Antibody Fv substitutions against a Cro-like phage repressor

The surface this antibody covers on the Cro-like phage repressor consists mainly of two helical stretches and a neighboring loop. It mixes lysines and acidic side chains with small hydrophobic patches and exposed backbone.

Target sequence: MDSNKLKGKIVEKCYTQKILAKELGITPQALNSKINKRTQFTLDEVVKLTSILEIENPIEIFFTTCVPNKQREKKLN

Starting Fv: VH: EVQLVQSGAEVKKPGESLRISCKGSGYKIYLHWTSWVRQMPGKGLEWMGRIDTVLRKINYSPSFQGHVTLSADKSISTAYLQWSSLKASDTAIYYCAREKLKIGYYIDSWGQGTLVTVSS VL: DIQMTQSPSSLSASVGDRVTITCRASQSIDNDLNWYQQKPGKAPKLLIYAASNLQSGVPSRFSGRLSGTDFTLTISSLQPEDFATYYCQQFWDDRYTFGQGTKVEIK

Here is the predicted structure of the unmutated complex.
């Protein structure tokens, strides 16, 4: 997840983290933790945020942070 | 066009169960919280709770916690309000309503209301 | 819970009058307050959202203001279609509350 792009989209659409937390049914503190990558968004939350923020390429924002275990697989070979 | 169409009026006895429905059209129900509001005869508006079907989350007013159950079926764009055991004091008009996010958070579309009469 | 105290509970006014309705929150709620109008036998209708923003299609004679925890709805020149009951509603937390309502009656 690209925290800076997500924060930028929130400001661009003139939302606050407080109001988005209400939309997701979580506390503002819980949302802040997800935005700052201390906890993860659920897929359902990603679906809602993509629609609310009108994100054209959600993969670019939400799905760019996973590190595959390719280094572990190479080590085992 | 956004529309919320509620099920018809009900006449029930105390102790009976009831489920009333609210069907949304012209919008994606899973992108909006749905609120329920009670209005007793000659009285004001009382917020009962809200539900989001995608997040599987419900917020209840403390006054209604444990007395009513909110549910929804996103496949048919329908929200439900249910009582397991009605009381005479449940006689009221019940509105469903769509919540909308913009600069704030507000109810922008209301159902027509469902009159529930509970009497012996 | 956040209590919303509306005043007056009712008022009588003539067409052309300036009408002011007040809603006081039991705590700070920023501008997280909406105003609704309800006519007899009808569902409520949104007038003002986030304290001061006029909903689309609502006449400009309606306005909202806030000062601290006091919110006001003003009708600058009352019209025949404005005789109704008005409700404030807070959305600061996830347990919304309505004011008790203010009935505006024809004098």
């Amino acid at each position: 997840m690209d925290s800076n792009k997500l924060k930028g989209k929130i400001v661009e659409k003139c939302y606050t983290q407080k109001i988005l937390a209400k939309e997701l049914g979580i506390t503002p503190q819980a949302l802040n933790s997800k935005i700052n990558k201390r906890t993860q968004f659920t897929l359902d939350e990603v679906v809602k945020l993509t629609s609310i923020l009108e994100i054209e390429n959600p993969i670019e924002i939400f799905f760019t942070t996973c590190v595959p275990n390719k280094q572990r697989e190479k080590k085992l070979n | 066009e956004v529309q919320l169409v509620q099920s018809g009026a009900e006449v029930k006895k105390p102790g009976e169960s009831l489920r009333i429905s609210c069907k949304g059209s012209g919008y994606k129900i899973y992108l909006h919280w749905t609120s329920w509001v009670r209005q007793m005869p000659g009285k004001g508006l009382e917020w009962m709770g809200r539900i989001d079907t995608v997040l599987r989350k419900i917020n209840y007013s403390p006054s209604f916690q444990g007395h009513v159950t909110l549910s929804a079926d996103k496949s048919i764009s329908t929200a439900y309000l249910q009582w397991s055991s009605l009381k005479a004091s449940d006689t009221a008009i019940y509105y469903c309503a769509r919540e909308k996010l913009k600069i704030g958070y507000y109810i922008d579309s209301w159902g027509q209301g469902t009159l529930v009469t509970v009497s012996s | 819970d956040i209590q919303m105290t509306q005043s007056p509970s009712s008022l009588s006014a003539s067409v052309g009058d300036r009408v002011t309705i007040t809603c006081r929150a039991s705590q700070s709620i920023d501008n997280d307050l909406n105003w609704y109008q309800q006519k007899p036998g009808k569902a409520p209708k949104l007038l003002i959202y986030a304290a001061s923003n006029l909903q689309s299609g609502v006449p400009s004679r309606f306005s909202g203001r806030l000062s601290g925890t006091d919110f006001t709805l003003t009708i600058s020149s009352l019209q025949p279609e404005d005789f109704a009951t008005y409700y404030c509603q807070q959305f600061w937390d996830d347990r919304y509350t309505f004011g008790q309502g203010t009935k505006v009656e024809i004098k």

Every structure and every effect on binding described here comes from computation rather than measurement. Numbering runs sequentially along each chain and follows no antibody scheme. Binder residues are marked VH or VL, and unmarked residues belong to the target. Each candidate is built from and compared with the parent, the best design so far.

In the starting model, VH R50, VL F91 and VL D93 hydrogen-bond to K22, while VH W33, VH L101 and VH Y105 gather around E23. Salt bridges join VH D52 to K48 and VL D32 to K18.

1. Problem: What happens when aspartate and leucine trade places in CDR-H2, through VH D52→L and VH L55→D? Solution: Predicted binding is weaker. In the parent, the aspartate pairs with K48 and the leucine rests against L24, E45 and K48. The candidate cannot be placed reliably, but the swap plausibly costs the salt bridge and brings a negative charge near E45.

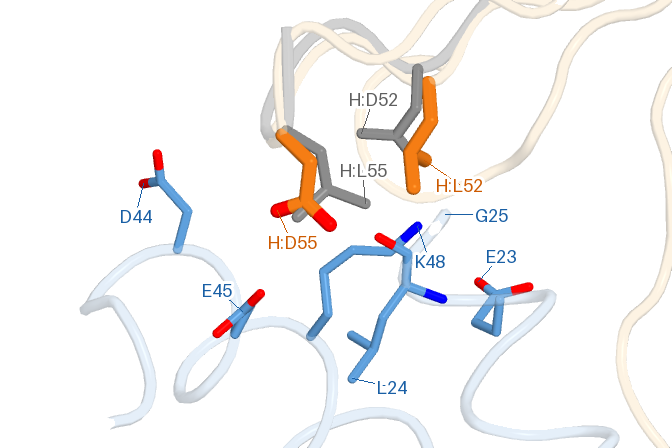
VH D52→L and VH L55→D are overlaid on the parent's pose near L24, E45 and K48, with old side chains gray, new ones orange and target residues blue. Here and below, any dashes link polar atoms that lie close in one sampled model; the text goes by what most predictions agree on, which may be fewer bonds.

2. Problem: How does the design respond to VH Y30→S in CDR-H1 with VL D93→N in CDR-L3? Solution: Computed binding goes down. The parent's tyrosine only grazes K48, and its aspartate bonds to K22 through backbone atoms that asparagine also has. These contacts do not explain the loss, and the new pose is uncertain.

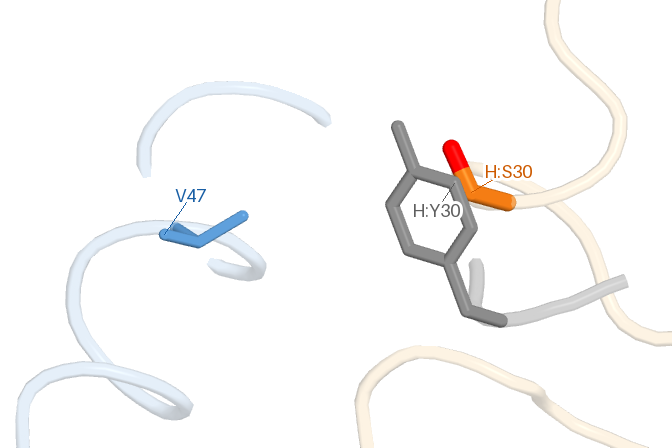
VH Y30→S is shown beside V47.

3. Problem: What about VH V54→P in CDR-H2 together with VL D93→Q? Solution: The pair is computed to be unfavorable. The valine lies at the fringe of the interface by D44, and the aspartate's backbone holds K22. Proline might distort its loop, or the lost charge might matter near the lysine, but no dependable pose is available to check.

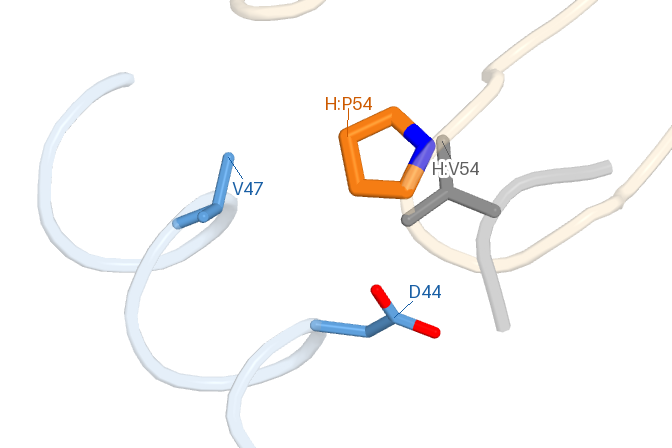
VH V54→P appears with D44 and V47.

4. Problem: Suppose the charges in CDR-H2 are rearranged by VH V54→R and VH K57→D: what follows? Solution: The modelled interface deteriorates. Arginine could in principle pair with D44, which the valine brushes, but aspartate cannot replace lysine as a hydrogen-bond donor to the backbone of L24 and G25. With the pose unresolved, that explanation remains an inference.

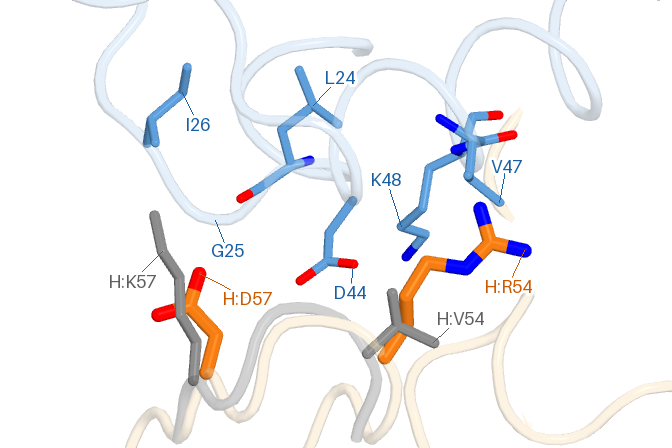
VH V54→R and VH K57→D are laid onto the parent's pose near L24, G25 and D44.

5. Problem: What does VH R50→L in CDR-H2 do on its own? Solution: Predicted binding is much weaker. The arginine donates a hydrogen bond to the backbone of K22, which a leucine side chain cannot do. The candidate has no trustworthy pose, but this single substitution suggests that the arginine is an anchor.

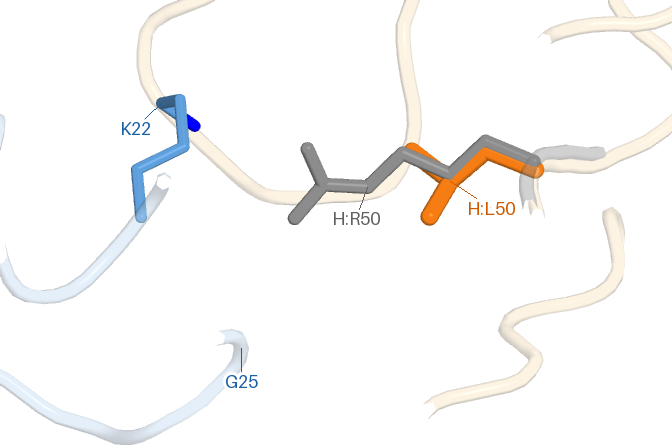
VH R50→L is superimposed on the parent's pose beside K22 and G25.

6. Problem: How do VH D52→Q and the CDR-L3 substitutions VL F91→W and VL Y96→Q fare together? Solution: The modelled interaction gets weaker. Glutamine lacks the charge that pairs with K48, and both VL positions border K22, the phenylalanine closely and the tyrosine marginally. Either region could be responsible, and the new contacts cannot be assigned.

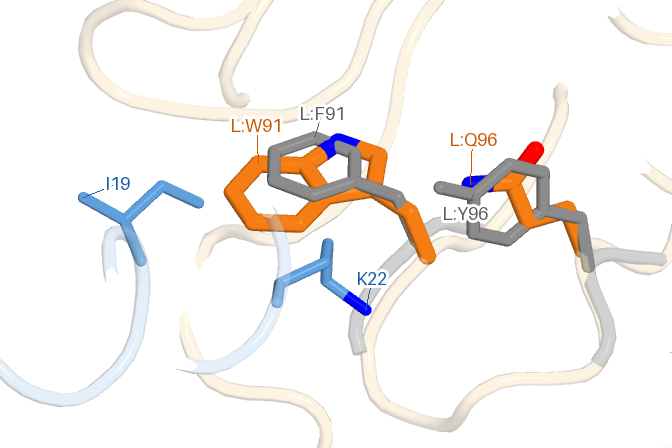
VL F91→W and VL Y96→Q are overlaid on the parent's pose near I19 and K22.

7. Problem: What comes of VH V54→L combined with VH G104→Y in CDR-H3? Solution: Computed binding goes up sharply, and this candidate becomes the parent. Where valine merely skimmed D44, leucine settles against V47 and K48. The tyrosine, like the glycine, hardly reaches I19. Elsewhere, VH W33 and VH L101 engage K22 and VH I103 meets C14, while VH L101 leaves Y15 and VH Y105 loses its K22 contact and E23 hydrogen bond. Better hydrophobic packing by leucine is a plausible contributor, although the two substitutions are not separated here.

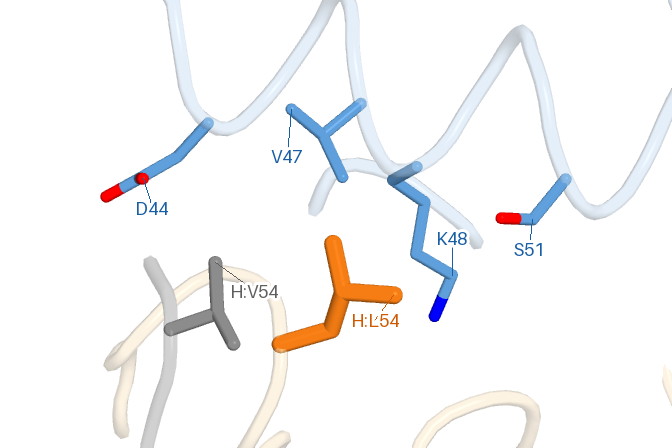
VH V54→L is shown among D44, V47, K48 and S51.

8. Problem: Where do VH R50→W, VH L55→K and, in CDR-L1, VL D32→Q lead? Solution: The modelled interface deteriorates badly. The substitutions remove the arginine that bonds to the K22 backbone, put a positive charge where leucine lay beside K48, and neutralize the partner of K18. Any of these could hurt, and no reliable pose emerges.

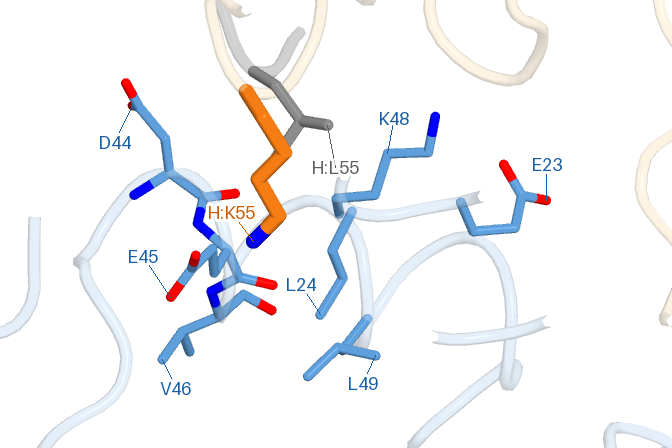
VH L55→K is laid onto the parent's pose near L24, E45 and K48.

9. Problem: What is the effect of VH I103→K and VH Y105→W in CDR-H3, plus VL N31→D in CDR-L1? Solution: Predicted binding is stronger, and all three pass into the new parent. The isoleucine's contact with C14 gives way to a hydrogen bond between the two backbones. Tryptophan lies against K22, which tyrosine only grazed, perhaps because a broader ring covers the lysine's hydrocarbon chain better. VL position 31 makes no lasting contact before or after. Credit belongs to the set as a whole.

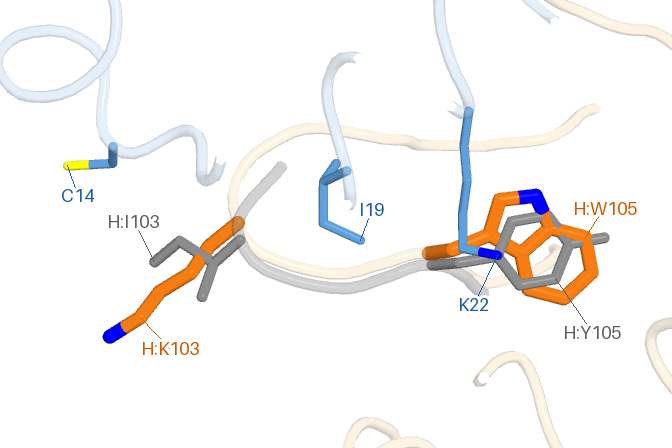
VH I103→K and VH Y105→W appear with C14, I19 and K22.

10. Problem: What if CDR-H3 takes a polar side chain of similar size, through VH L101→N? Solution: Computed binding goes down. Leucine nestles among I19, K22 and E23 while its backbone bonds to Y15, whereas asparagine just brushes Y15 and E23. K22 also loses VL Y96, though it gains a backbone bond from VL W92. Nonpolar bulk seems to suit this spot.

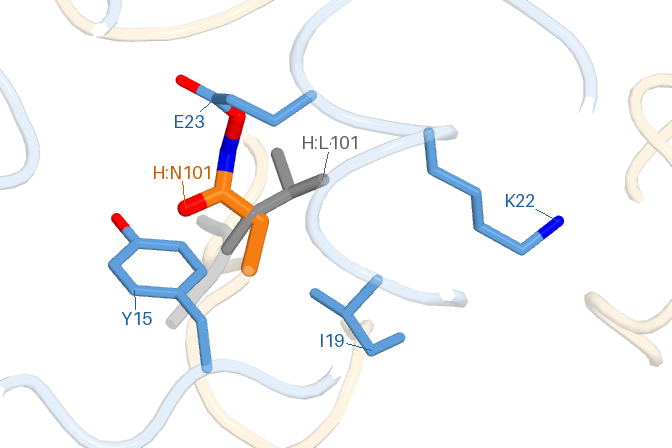
VH L101→N is shown with Y15, I19, K22 and E23.

11. Problem: What does restoring glycine with VH Y104→G do? Solution: The reversion is computed to be unfavorable. Both residues scarcely touch I19, yet VH W33, VH W105 and VL Y96 all lose contacts with K22, while VH L54 picks up D44. The effect looks indirect, perhaps because glycine loosens the loop.

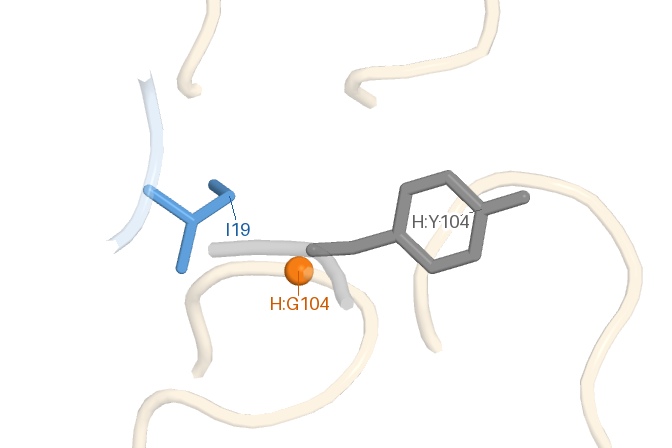
VH Y104→G is drawn next to I19.

12. Problem: How does exchanging one hydrophobic residue for another, VL F91→M, turn out? Solution: The modelled interaction gets far weaker. The backbone bond to K22 survives, but the ring's contact with I19 disappears. VH L101 loses its hold on Y15 and K22, and VL D93 its bond to K22, despite new contacts from VH W105 and VL W92. The rigid ring probably helps organize its neighbors in a way that flexible methionine does not.

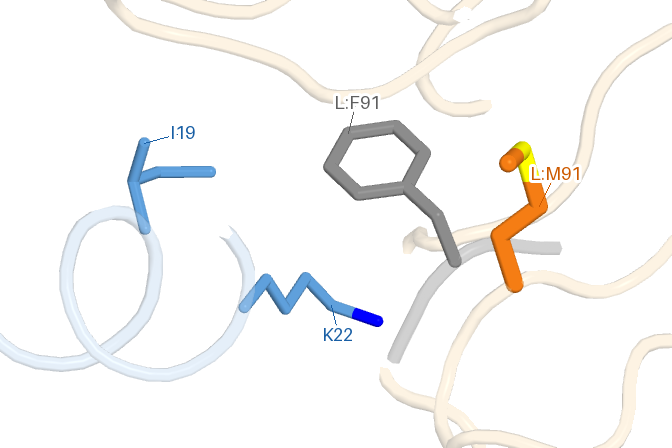
VL F91→M appears beside I19 and K22.

13. Problem: What results from VH K57→I, VH Y104→M and VL Y96→D? Solution: Computed binding drops steeply. Isoleucine stays against G25 but cannot bond to the L24 backbone, and methionine has no steady contact. The aspartate replaces tyrosine's packing with a salt bridge to K22, yet VH W33 and VH R50 lose their bonds to that residue's backbone, and the arginine sits near its like charge. The new bridge apparently cannot pay for the disrupted network.

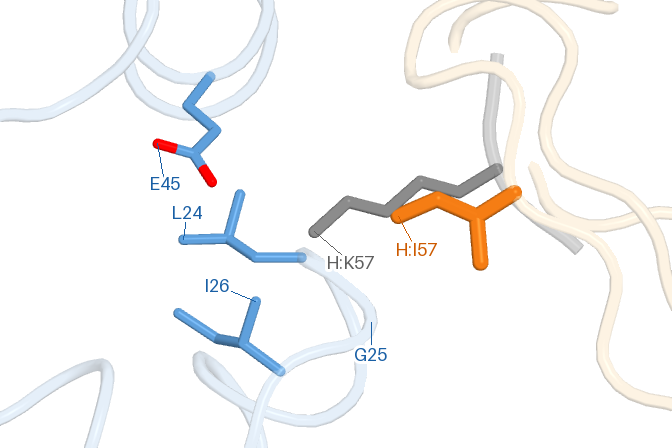
VH K57→I is shown with L24, G25, I26 and E45.

14. Problem: How does VH K57→P perform alongside VL D93→Y? Solution: The pair is computed to be strongly unfavorable. Proline cannot donate the lysine's hydrogen bond to L24, and tyrosine adds bulk where the binder's backbone meets K22. Both are only possible causes, since the complex has no well-defined arrangement.

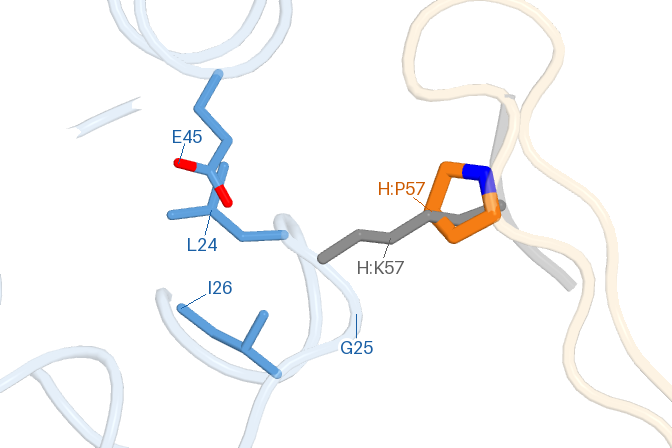
VH K57→P is drawn near L24, G25 and I26.

15. Problem: What happens with VH L101→Y, VH Y104→I and VL Y96→Q? Solution: Predicted binding is far weaker. The new tyrosine reaches Y15 and I19 but gives up leucine's contacts with K22 and E23. Isoleucine and glutamine make no stable contact, where their predecessors met I19 faintly and K22 firmly. VH W33 also loses contacts with K22 and E23. Uncovering these two residues probably outweighs gains by VH L31 and VL W92.

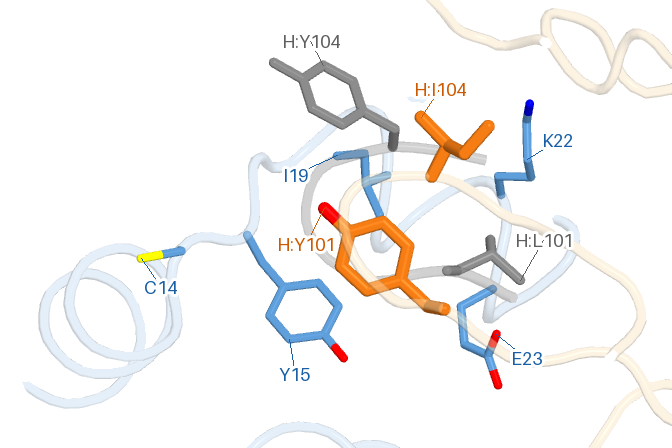
VH L101→Y and VH Y104→I appear with Y15, I19, K22 and E23.

16. Problem: What do VH L55→N and VH K57→H bring about? Solution: The modelled interface deteriorates. Histidine keeps the bond to the L24 backbone and adds one to G25, but asparagine retains only D44 from leucine's contacts with L24, D44, E45 and K48. The salt bridge from VH R56 to D44 also breaks. Lost packing is the likelier cause, though neither substitution is tested alone.

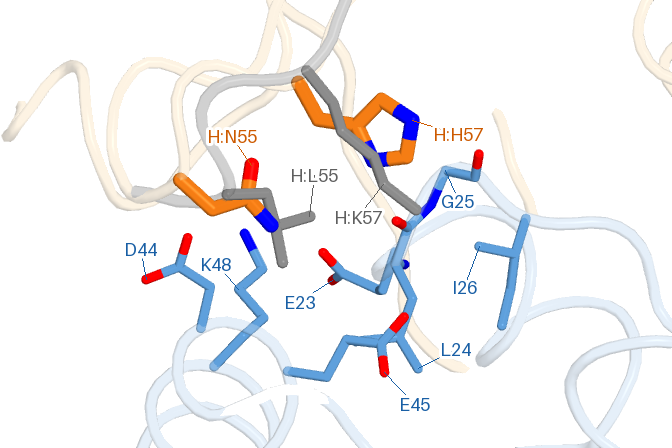
VH L55→N and VH K57→H are shown among L24, G25, D44, E45 and K48.

17. Problem: How does a small, branched side chain fare in VH Y104→T? Solution: The modelled interaction gets stronger, and the substitution is kept. Threonine touches I19 as lightly as tyrosine does. Farther away, VH L31 engages K48 and S51 and VH L54 meets D44, while VH W33 and VH L101 each lose a hydrogen bond. Local contacts do not explain the gain, which may reflect a shift in loop shape.

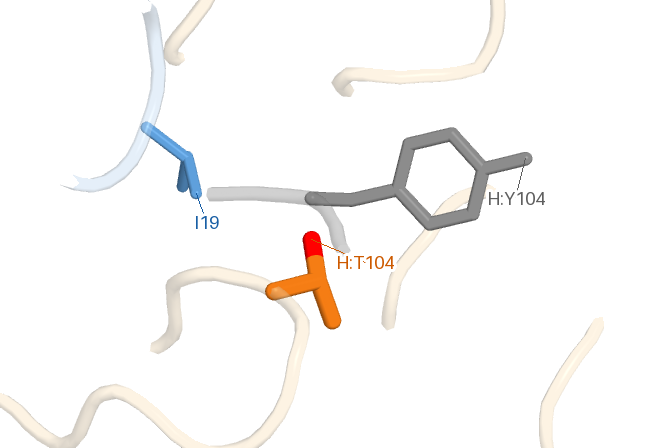
VH Y104→T is drawn beside I19.

Candidate 17 is the best design overall, with much stronger predicted binding than the start and a confidently modelled interface. It carries VH V54→L, VH I103→K, VH G104→T, VH Y105→W and VL N31→D.

Final Fv: VH: EVQLVQSGAEVKKPGESLRISCKGSGYKIYLHWTSWVRQMPGKGLEWMGRIDTLLRKINYSPSFQGHVTLSADKSISTAYLQWSSLKASDTAIYYCAREKLKKTWYIDSWGQGTLVTVSS VL: DIQMTQSPSSLSASVGDRVTITCRASQSIDDDLNWYQQKPGKAPKLLIYAASNLQSGVPSRFSGRLSGTDFTLTISSLQPEDFATYYCQQFWDDRYTFGQGTKVEIK

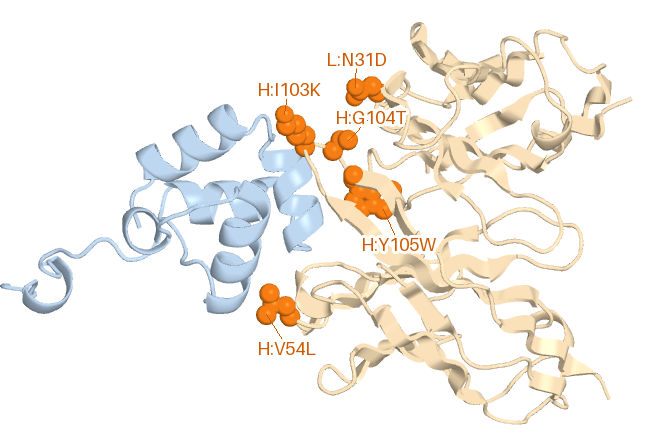
The whole final complex shows the target in pale blue and the binder in pale orange, with side chains that differ from the start as orange spheres.

What, then, does this target want from a binder? The predictions favor surrounding K22, with arginine at VH 50 bonding to its backbone and aromatic residues at VH 105, VL 91 and VL 96 close by. They favor VH L101 and VL F91 against I19, with VH W33 covering E23. Along the helix bearing K48, the preferred design places leucines at VH 54 and VH 55, while a hydrogen-bond donor at VH 57 meets the backbone of L24 and G25. Its salt bridges pair VH D52 with K48, VH R56 with D44, VH K102 with E54 and VL D32 with K18. At VH 104, threonine is favored over tyrosine and tyrosine over glycine, despite minimal contact.

The clearest substitutions to avoid, according to the predictions, are leucine at VH 50, methionine at VL 91 and asparagine at VH 101. Combined substitutions argue more tentatively against polar residues at VH 55, losing the donor at VH 57, and replacing VH D52, VL D93 or VL Y96.